Student: The target is the ribonuclease P protein component from Bacteriovoracales, possibly a single domain of it: MELNNSLKFNFPKNNRLLSAKDFSYLKEEALFVRSGLFLFFHKTSQKSDGKTRIGISISSKNCNAVKRNLLKRKIREFFRHSEFRDLNRDIVIVLNKRRFKSVEDSLLKIEADLNAGFKNISKS

The starting binder is this nanobody: EVQLVESGGGLVQPGGSLRLSCAASGVTSRIYQMGWFRQAPGKGREFVATHSSSKSGSRTNYADSVKGRFTISRDNAGNSVYLQMNSLRAEDTAVYYCLFVVLDGDDLSDAEEYWGQGTQVTVSS

Predicted starting complex, target first:
């Protein structure tokens, strides 16, 4: 049963926005959700395969590469273990520059703010 | 600096109408979305309506509670957004805030939100 748990919580390509075309799809007419530290841009999945695909974009103006990678890892870890993997949505997640102070301050809020944002998207 | 000024709020009876306006100044980058949110006493801000434009056209979206009663629109210059509110109900009583989401560049990671100071709408007999 270890194999089932590994496959259930992995982060395969069909849950990821990968190409420039994937991100360009979200740059026009996406629905917008704000939840604390995060802004979510989302549309019905372009692949229409029942999966949620996420992309994470964090500006270098907010923190250095090490801290950006830490934030991205925390967001991916939340998503992998969440109930939101099958929303049939393409989602880009970015930092809310108006609310972000530091990575250290953000670590305490990440899970709650992500959960609220994804729940909002699941209800739309 | 981007500044948003709401106007058009007030006291109105149930079934009445109001038109809210939001004028932006200082916008030098692409406006990705414009919208309206509201906050009743003791509650969080809730989504009301959004308007977005692209080269393929414009798109509006509404909260279920206001569909068919509220209409979002913008002026031709694109720096003002409006909310026509018809068939008002007591539960529409709230402070209404306009929101602009501005992209400083071509990357969504550069998105910034700007809020107005709010305008009060009170629906009471």
């Amino acid at each position: 049963m270890e194999l089932n748990n590994s496959l259930k919580f992995n982060f395969p390509k069909n849950n990821r926005l990968l190409s420039a075309k994937d991100f360009s799809y979200l740059k026009e007419e996406a629905l917008f959700v704000r939840s604390g530290l995060f802004l979510f841009f989302h549309k019905t999945s372009q692949k229409s395969d029942g999966k949620t695909r996420i992309g994470i974009s964090i500006s270098s103006k907010n923190c250095n590469a090490v801290k950006r990678n830490l934030l991205k890892r925390k967001i991916r870890e939340f998503f992998r273990h969440s109930e939101f993997r099958d929303l049939n949505r393409d989602i880009v997640i970015v930092l809310n520059k108006r609310r972000f102070k530091s990575v250290e301050d953000s670590l305490l809020k990440i899970e709650a703010d992500l959960n609220a944002g994804f729940k909002n998207i699941s209800k739309s | 600096e981007v500044q948003l000024v709401e106007s058009g709020g007030g006291l109105v009876q149930p079934g009445g109408s109001l038109r809210l306006s939001c004028a932006a100044s200082g916008v030098t980058s692409r406006i990705y979305q414009m919208g309206w949110f509201r906050q009743a006493p003791g509650k969080g801000r809730e989504f009301v309506a959004t308007h977005s434009s692209s080269k393929s056209g414009s798109r509006t979206n509404y909260a279920d509670s206001v569909k068919g009663r509220f209409t979002i629109s913008r002026d031709n210059a694109g720096n003002s957004v409006y909310l026509q509110m018809n068939s008002l109900r007591a539960e529409d009583t709230a402070v209404y805030y306009c929101l602009f989401v501005v992209l400083d560049g071509d990357d969504l990671s550069d998105a910034e939100e700007y809020w107005g100071q709010g305008t009060q709408v009170t629906v009471s007999s």

Where do they meet?

Tutor: The site centres on target strands carrying Phe32, Arg34, Phe41 and Val92, bordered by helical Leu26 and Lys27 and by loops that include Glu28 to Ala30 and Asn96 to Arg99. All three nanobody CDR loops reach it. Numbering is sequential along each chain, with no antibody scheme. Every structure and outcome here is a computed prediction, untested by experiment.

Student: Does the nanobody variant p.Leu99Lys lose or gain affinity relative to the start?

Tutor: It loses predicted affinity. Leu99 in CDR3 rests against target Phe32, and with lysine no reliable binding arrangement emerges. A charge probably suits that aromatic surface poorly.

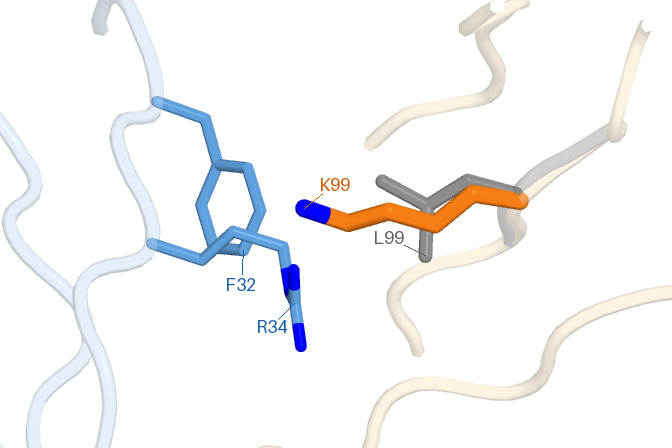
The p.Leu99Lys variant is overlaid on the earlier pose, with the old side chain gray, the new one orange, and target Phe32 and Arg34 blue. The close-ups each come from a single predicted structure, whose polar contacts are dashed; the discussion ignores those that don't recur across predictions.

Student: Does p.Ser109Asn raise, lower or preserve binding?

Tutor: It lowers predicted binding. Ser109 in CDR3 lies against target Ser57, Ile58 and Ser59, whereas the variant cannot be placed confidently. The larger amide may not fit there.

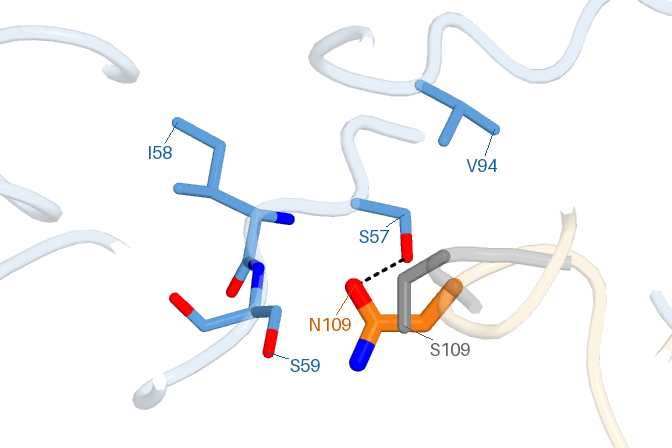
Substitution p.Ser109Asn is shown with target Ser57, Ile58, Ser59 and Val94.

Student: Estimate whether p.Gln33Trp/p.Ser52Gln/p.Tyr114Asn improves, impairs or maintains binding.

Tutor: It is predicted to improve binding and becomes the running best. In CDR1, Trp33 trades a hydrogen bond to the target's Ala30 backbone for packing against target Phe32. In CDR2, where serine only grazes target Glu29, Gln52 rests against it and bonds to that Ala30 backbone. In CDR3, Asn114 gives up tyrosine's hydrogen bond and most of its packing with target Arg98. Binder Phe37 also meets target Arg34, and the binder's Lys55 backbone bonds to Glu29. Added aromatic packing plausibly helps, but no substitution can be credited alone.

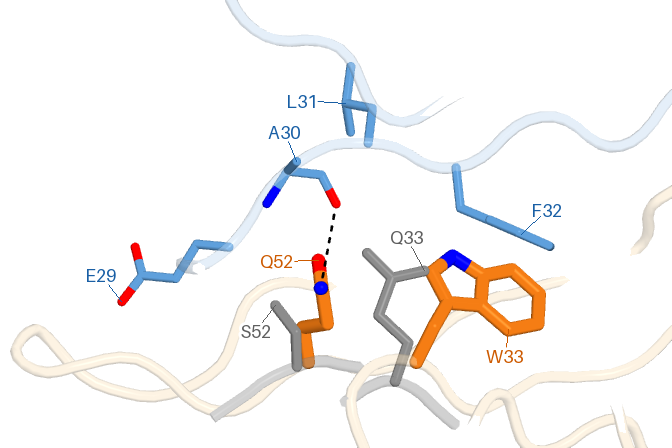
Substitutions p.Gln33Trp/p.Ser52Gln appear with target Glu29, Ala30, Leu31 and Phe32.

Student: Does p.Arg30Asp lose or gain affinity against that running best?

Tutor: It loses modelled affinity. Arg30 in CDR1 bonds to the target's Lys27 backbone and forms a salt bridge with target Glu28. Aspartate keeps neither, probably being too short and like-charged with Glu28. Binder Tyr32 and Ser109 also lose their packing against target Lys27 and Ser57, respectively.

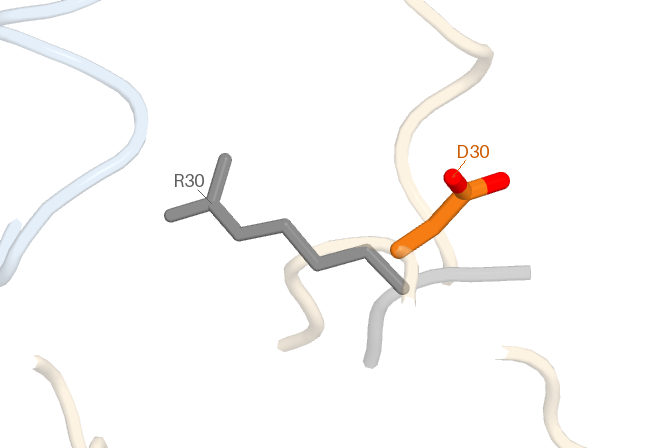
For p.Arg30Asp, the old binder is overlaid on the new pose, with no target residue near enough to draw.

Student: Is binding raised, lowered or preserved by p.Asp104Pro?

Tutor: Predicted binding is raised, so Pro104 is carried forward. Neither residue at this CDR3 position touches the target consistently, but binder Asp106 gains a salt bridge with target Lys27. Proline restricts the backbone and may steady a useful loop shape.

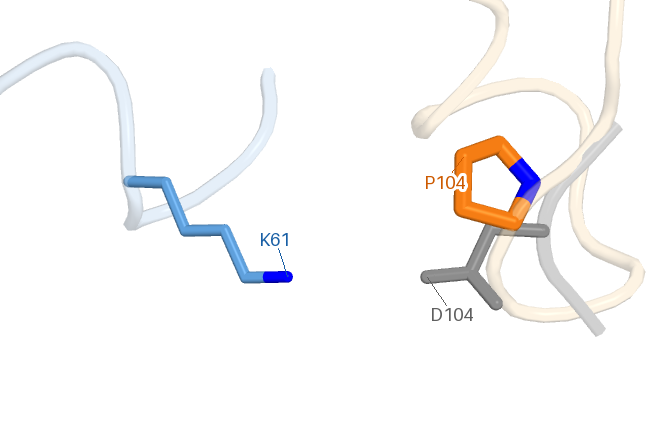
Substitution p.Asp104Pro is shown with target Lys61.

Student: Would p.Gln52Trp improve, impair or maintain binding?

Tutor: It is expected to impair it. Tryptophan still lies against target Glu29 and adds target Leu31, but glutamine's bond to the Ala30 backbone disappears, as does binder Arg59's bond to the Glu29 backbone. Extra packing apparently cannot replace those hydrogen bonds.

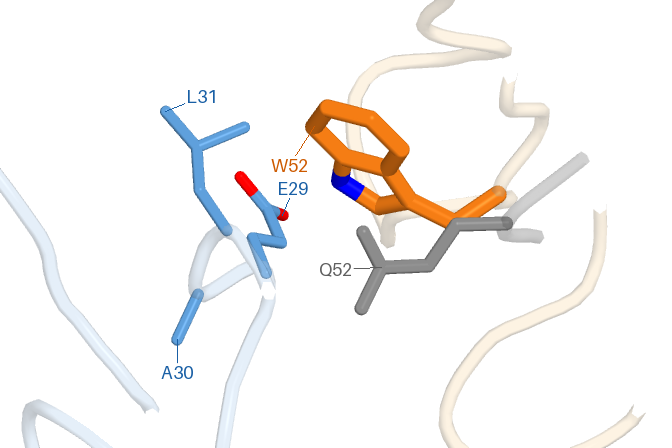
Substitution p.Gln52Trp appears with target Glu29, Ala30 and Leu31.

Student: Is affinity lost or gained with p.Glu113Lys?

Tutor: The predicted loss is large. Glu113 in CDR3 forms a salt bridge with target Arg34, hydrogen-bonds to target Asn96 and, through its backbone, to target Arg98. Lysine yields no dependable pose, probably because it brings positive charge among arginines.

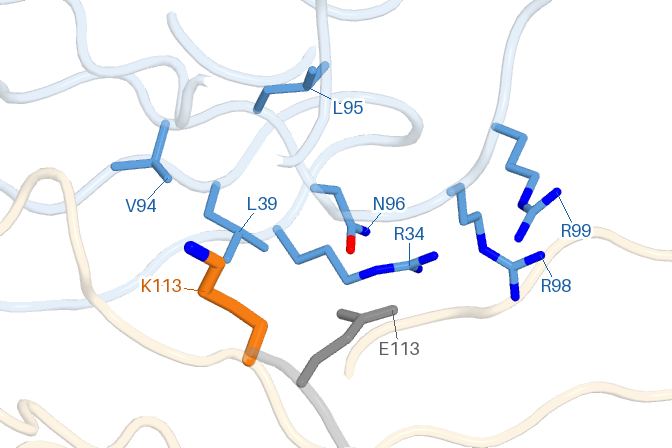
Substitution p.Glu113Lys is shown with target residues including Arg34, Asn96 and Arg98.

Student: Indicate whether p.Leu108Ile raises, lowers or preserves binding.

Tutor: It roughly preserves computed binding, and leucine stays. Leu108 in CDR3 nestles among target Leu26, Lys27, Phe41 and Val92. Isoleucine keeps only Phe41, but a new backbone hydrogen bond from binder Ser109 to target Ser57 may compensate.

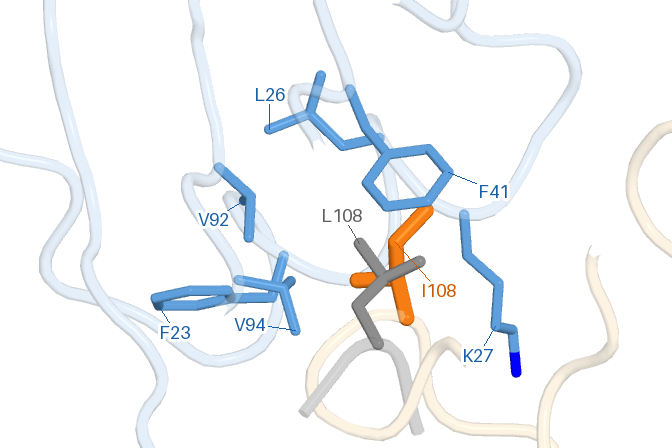
Substitution p.Leu108Ile appears with target residues including Leu26, Lys27, Phe41 and Val92.

Student: Should p.Ser54Val improve, impair or maintain binding?

Tutor: It improves predicted binding, and Val54 joins the running best. Both side chains at this CDR2 position lean on target Glu29, while binder Arg59 gains packing against target Leu31. Valine may cover the glutamate's nonpolar stem better.

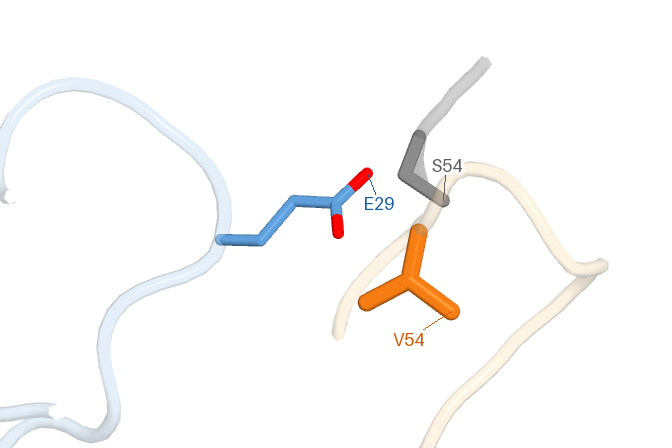
Substitution p.Ser54Val is shown beside target Glu29.

Student: Does p.Tyr32Phe/p.Leu108Ile/p.Glu113Arg lose or gain affinity?

Tutor: It loses a great deal of predicted affinity, and its placement is uncertain. Tyr32 in CDR1 bonds to the backbone of target Leu26 and Ala30, and phenylalanine lacks its hydroxyl. Arg113 reverses the charge facing target Arg34. Since Ile108 alone is about neutral, those two are the likelier causes, though their effects cannot be separated.

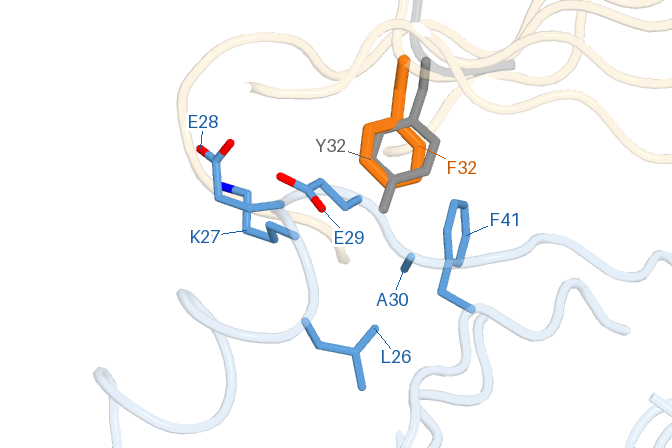
Substitution p.Tyr32Phe appears with target Leu26 through Ala30 and Phe41.

Student: Does p.Trp33Tyr/p.Glu112Trp/p.Glu113Asp raise, lower or preserve binding?

Tutor: It sharply lowers modelled binding, leaving no trustworthy pose. Tyr33 offers target Phe32 a smaller ring, Trp112 in CDR3 cannot make glutamate's salt bridges with target Lys97 and Arg98, and Asp113 may fall short of target Arg34 and Asn96. Any of these could contribute.

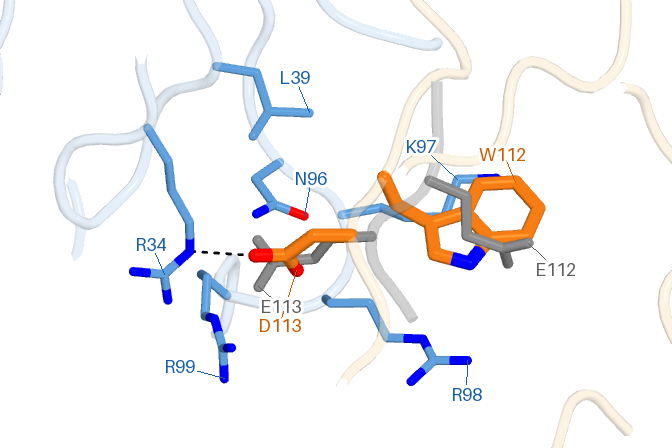
Substitutions p.Glu112Trp/p.Glu113Asp are shown with target residues including Arg34, Asn96, Lys97 and Arg98.

Student: Estimate whether p.Ala111Leu improves, impairs or maintains binding.

Tutor: It is expected to impair it severely. Ala111 in CDR3 sits against target Phe41, and with leucine the nanobody has no convincing placement. There is probably room for little more than a methyl group.

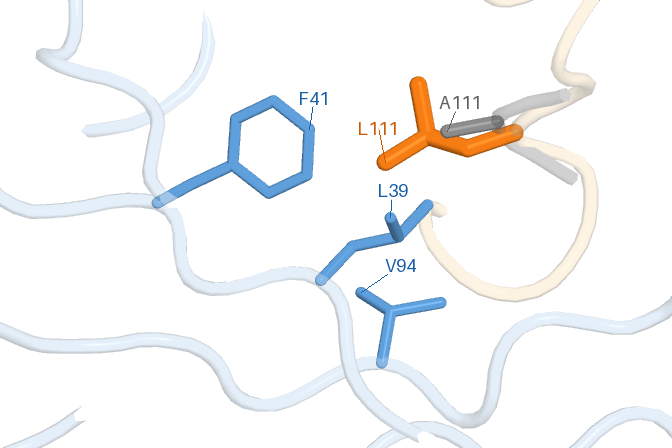
Substitution p.Ala111Leu appears with target Leu39, Phe41 and Val94.

Student: Does p.Leu108Phe bring a loss or gain of affinity?

Tutor: A predicted loss. Phenylalanine keeps leucine's partners and also reaches target Phe23 and Val94, but binder Asp106 loses its salt bridge with target Lys27. As isoleucine is tolerated, the ring's bulk may be shifting the loop.

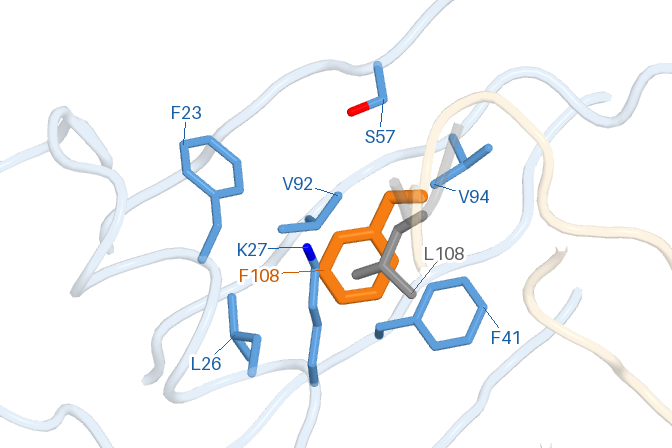
Substitution p.Leu108Phe is shown with target residues including Phe23, Lys27, Phe41 and Val94.

Student: Will p.Tyr32Pro raise, lower or preserve binding?

Tutor: It greatly lowers predicted binding. Tyrosine's hydrogen bonds vanish, along with its packing against target Lys27, Ala30 and Phe41, and proline makes no lasting contact. Binder Arg30 also loses its salt bridge with target Glu28, suggesting a wider disturbance of CDR1.

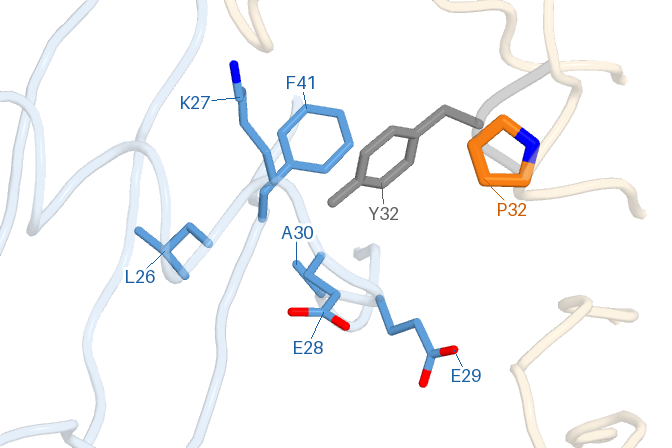
Substitution p.Tyr32Pro appears with target Leu26 through Ala30 and Phe41.

Student: Is p.Arg59Ser likely to improve, impair or maintain binding?

Tutor: It impairs computed binding. Arg59 in CDR2 bonds to the backbone of target Glu29 and Ala30 and lies along target Leu31. Serine loses all this, presumably for lack of reach, and new packing between binder Glu113 and target Arg34 does not make up for it.

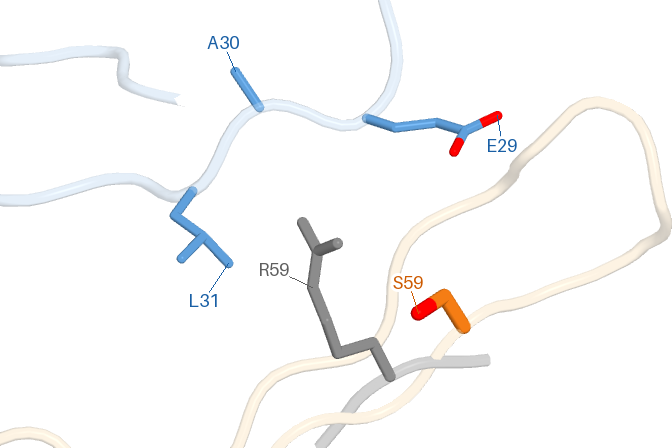
Substitution p.Arg59Ser is shown with target Glu29, Ala30 and Leu31.

Student: Does p.Lys55Arg lose or gain affinity?

Tutor: Neither is clearly predicted, so lysine stays. This CDR2 position bonds to target Glu29 through its backbone, which either residue supplies. Binder Asp110 gains a backbone hydrogen bond to target Lys97 while binder Asp106 loses its salt bridge with target Lys27, perhaps an even trade.

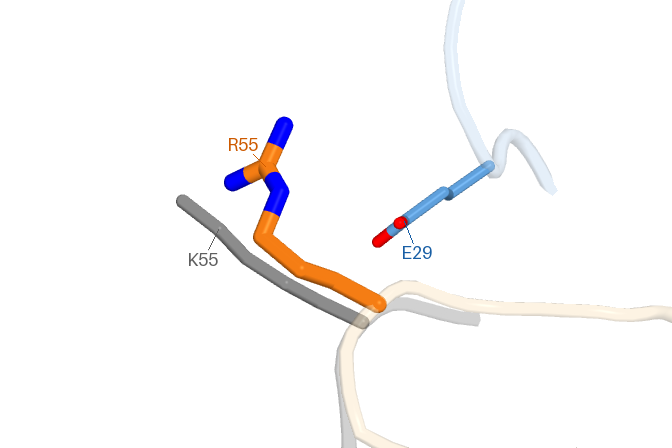
Substitution p.Lys55Arg appears beside target Glu29.

Student: Which design is best overall?

Tutor: The one carrying p.Gln33Trp/p.Ser52Gln/p.Ser54Val/p.Asp104Pro/p.Tyr114Asn. It is predicted to bind far better than the start, with a confidently modelled interface: EVQLVESGGGLVQPGGSLRLSCAASGVTSRIYWMGWFRQAPGKGREFVATHQSVKSGSRTNYADSVKGRFTISRDNAGNSVYLQMNSLRAEDTAVYYCLFVVLPGDDLSDAEENWGQGTQVTVSS

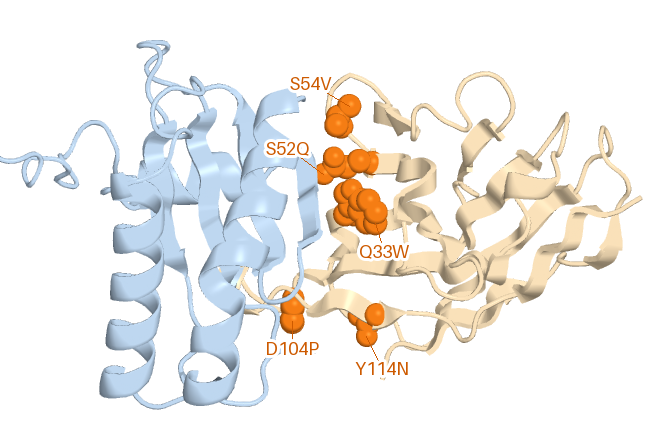
The whole final complex shows the target in pale blue, the binder in pale orange, and side chains that differ from the start as orange spheres.

Student: What does this target want from a binder?

Tutor: The predictions favor a closely fitted cover over target Phe41, made of binder Tyr32, a medium aliphatic side chain at 108 and a small one at 111. Beside the target's basic Arg34, Lys97 and Arg98, they favor glutamate at binder 113 and probably 112, which changes only in combination. Along target Lys27 to Leu31, they favor long hydrogen-bond donors that reach the backbone: binder Arg30, Gln52 and Arg59. Binder Val54 and Pro104 are each favored too, while Trp33 against target Phe32 is supported only as part of a group.

In the binder, the predictions argue against positive charge at 99 or 113, extra bulk at 52, 108, 109 or 111, proline at 32, and short replacements for the arginines at 30 and 59. Touching more of the target appears to be a poor trade when it costs a hydrogen bond or salt bridge.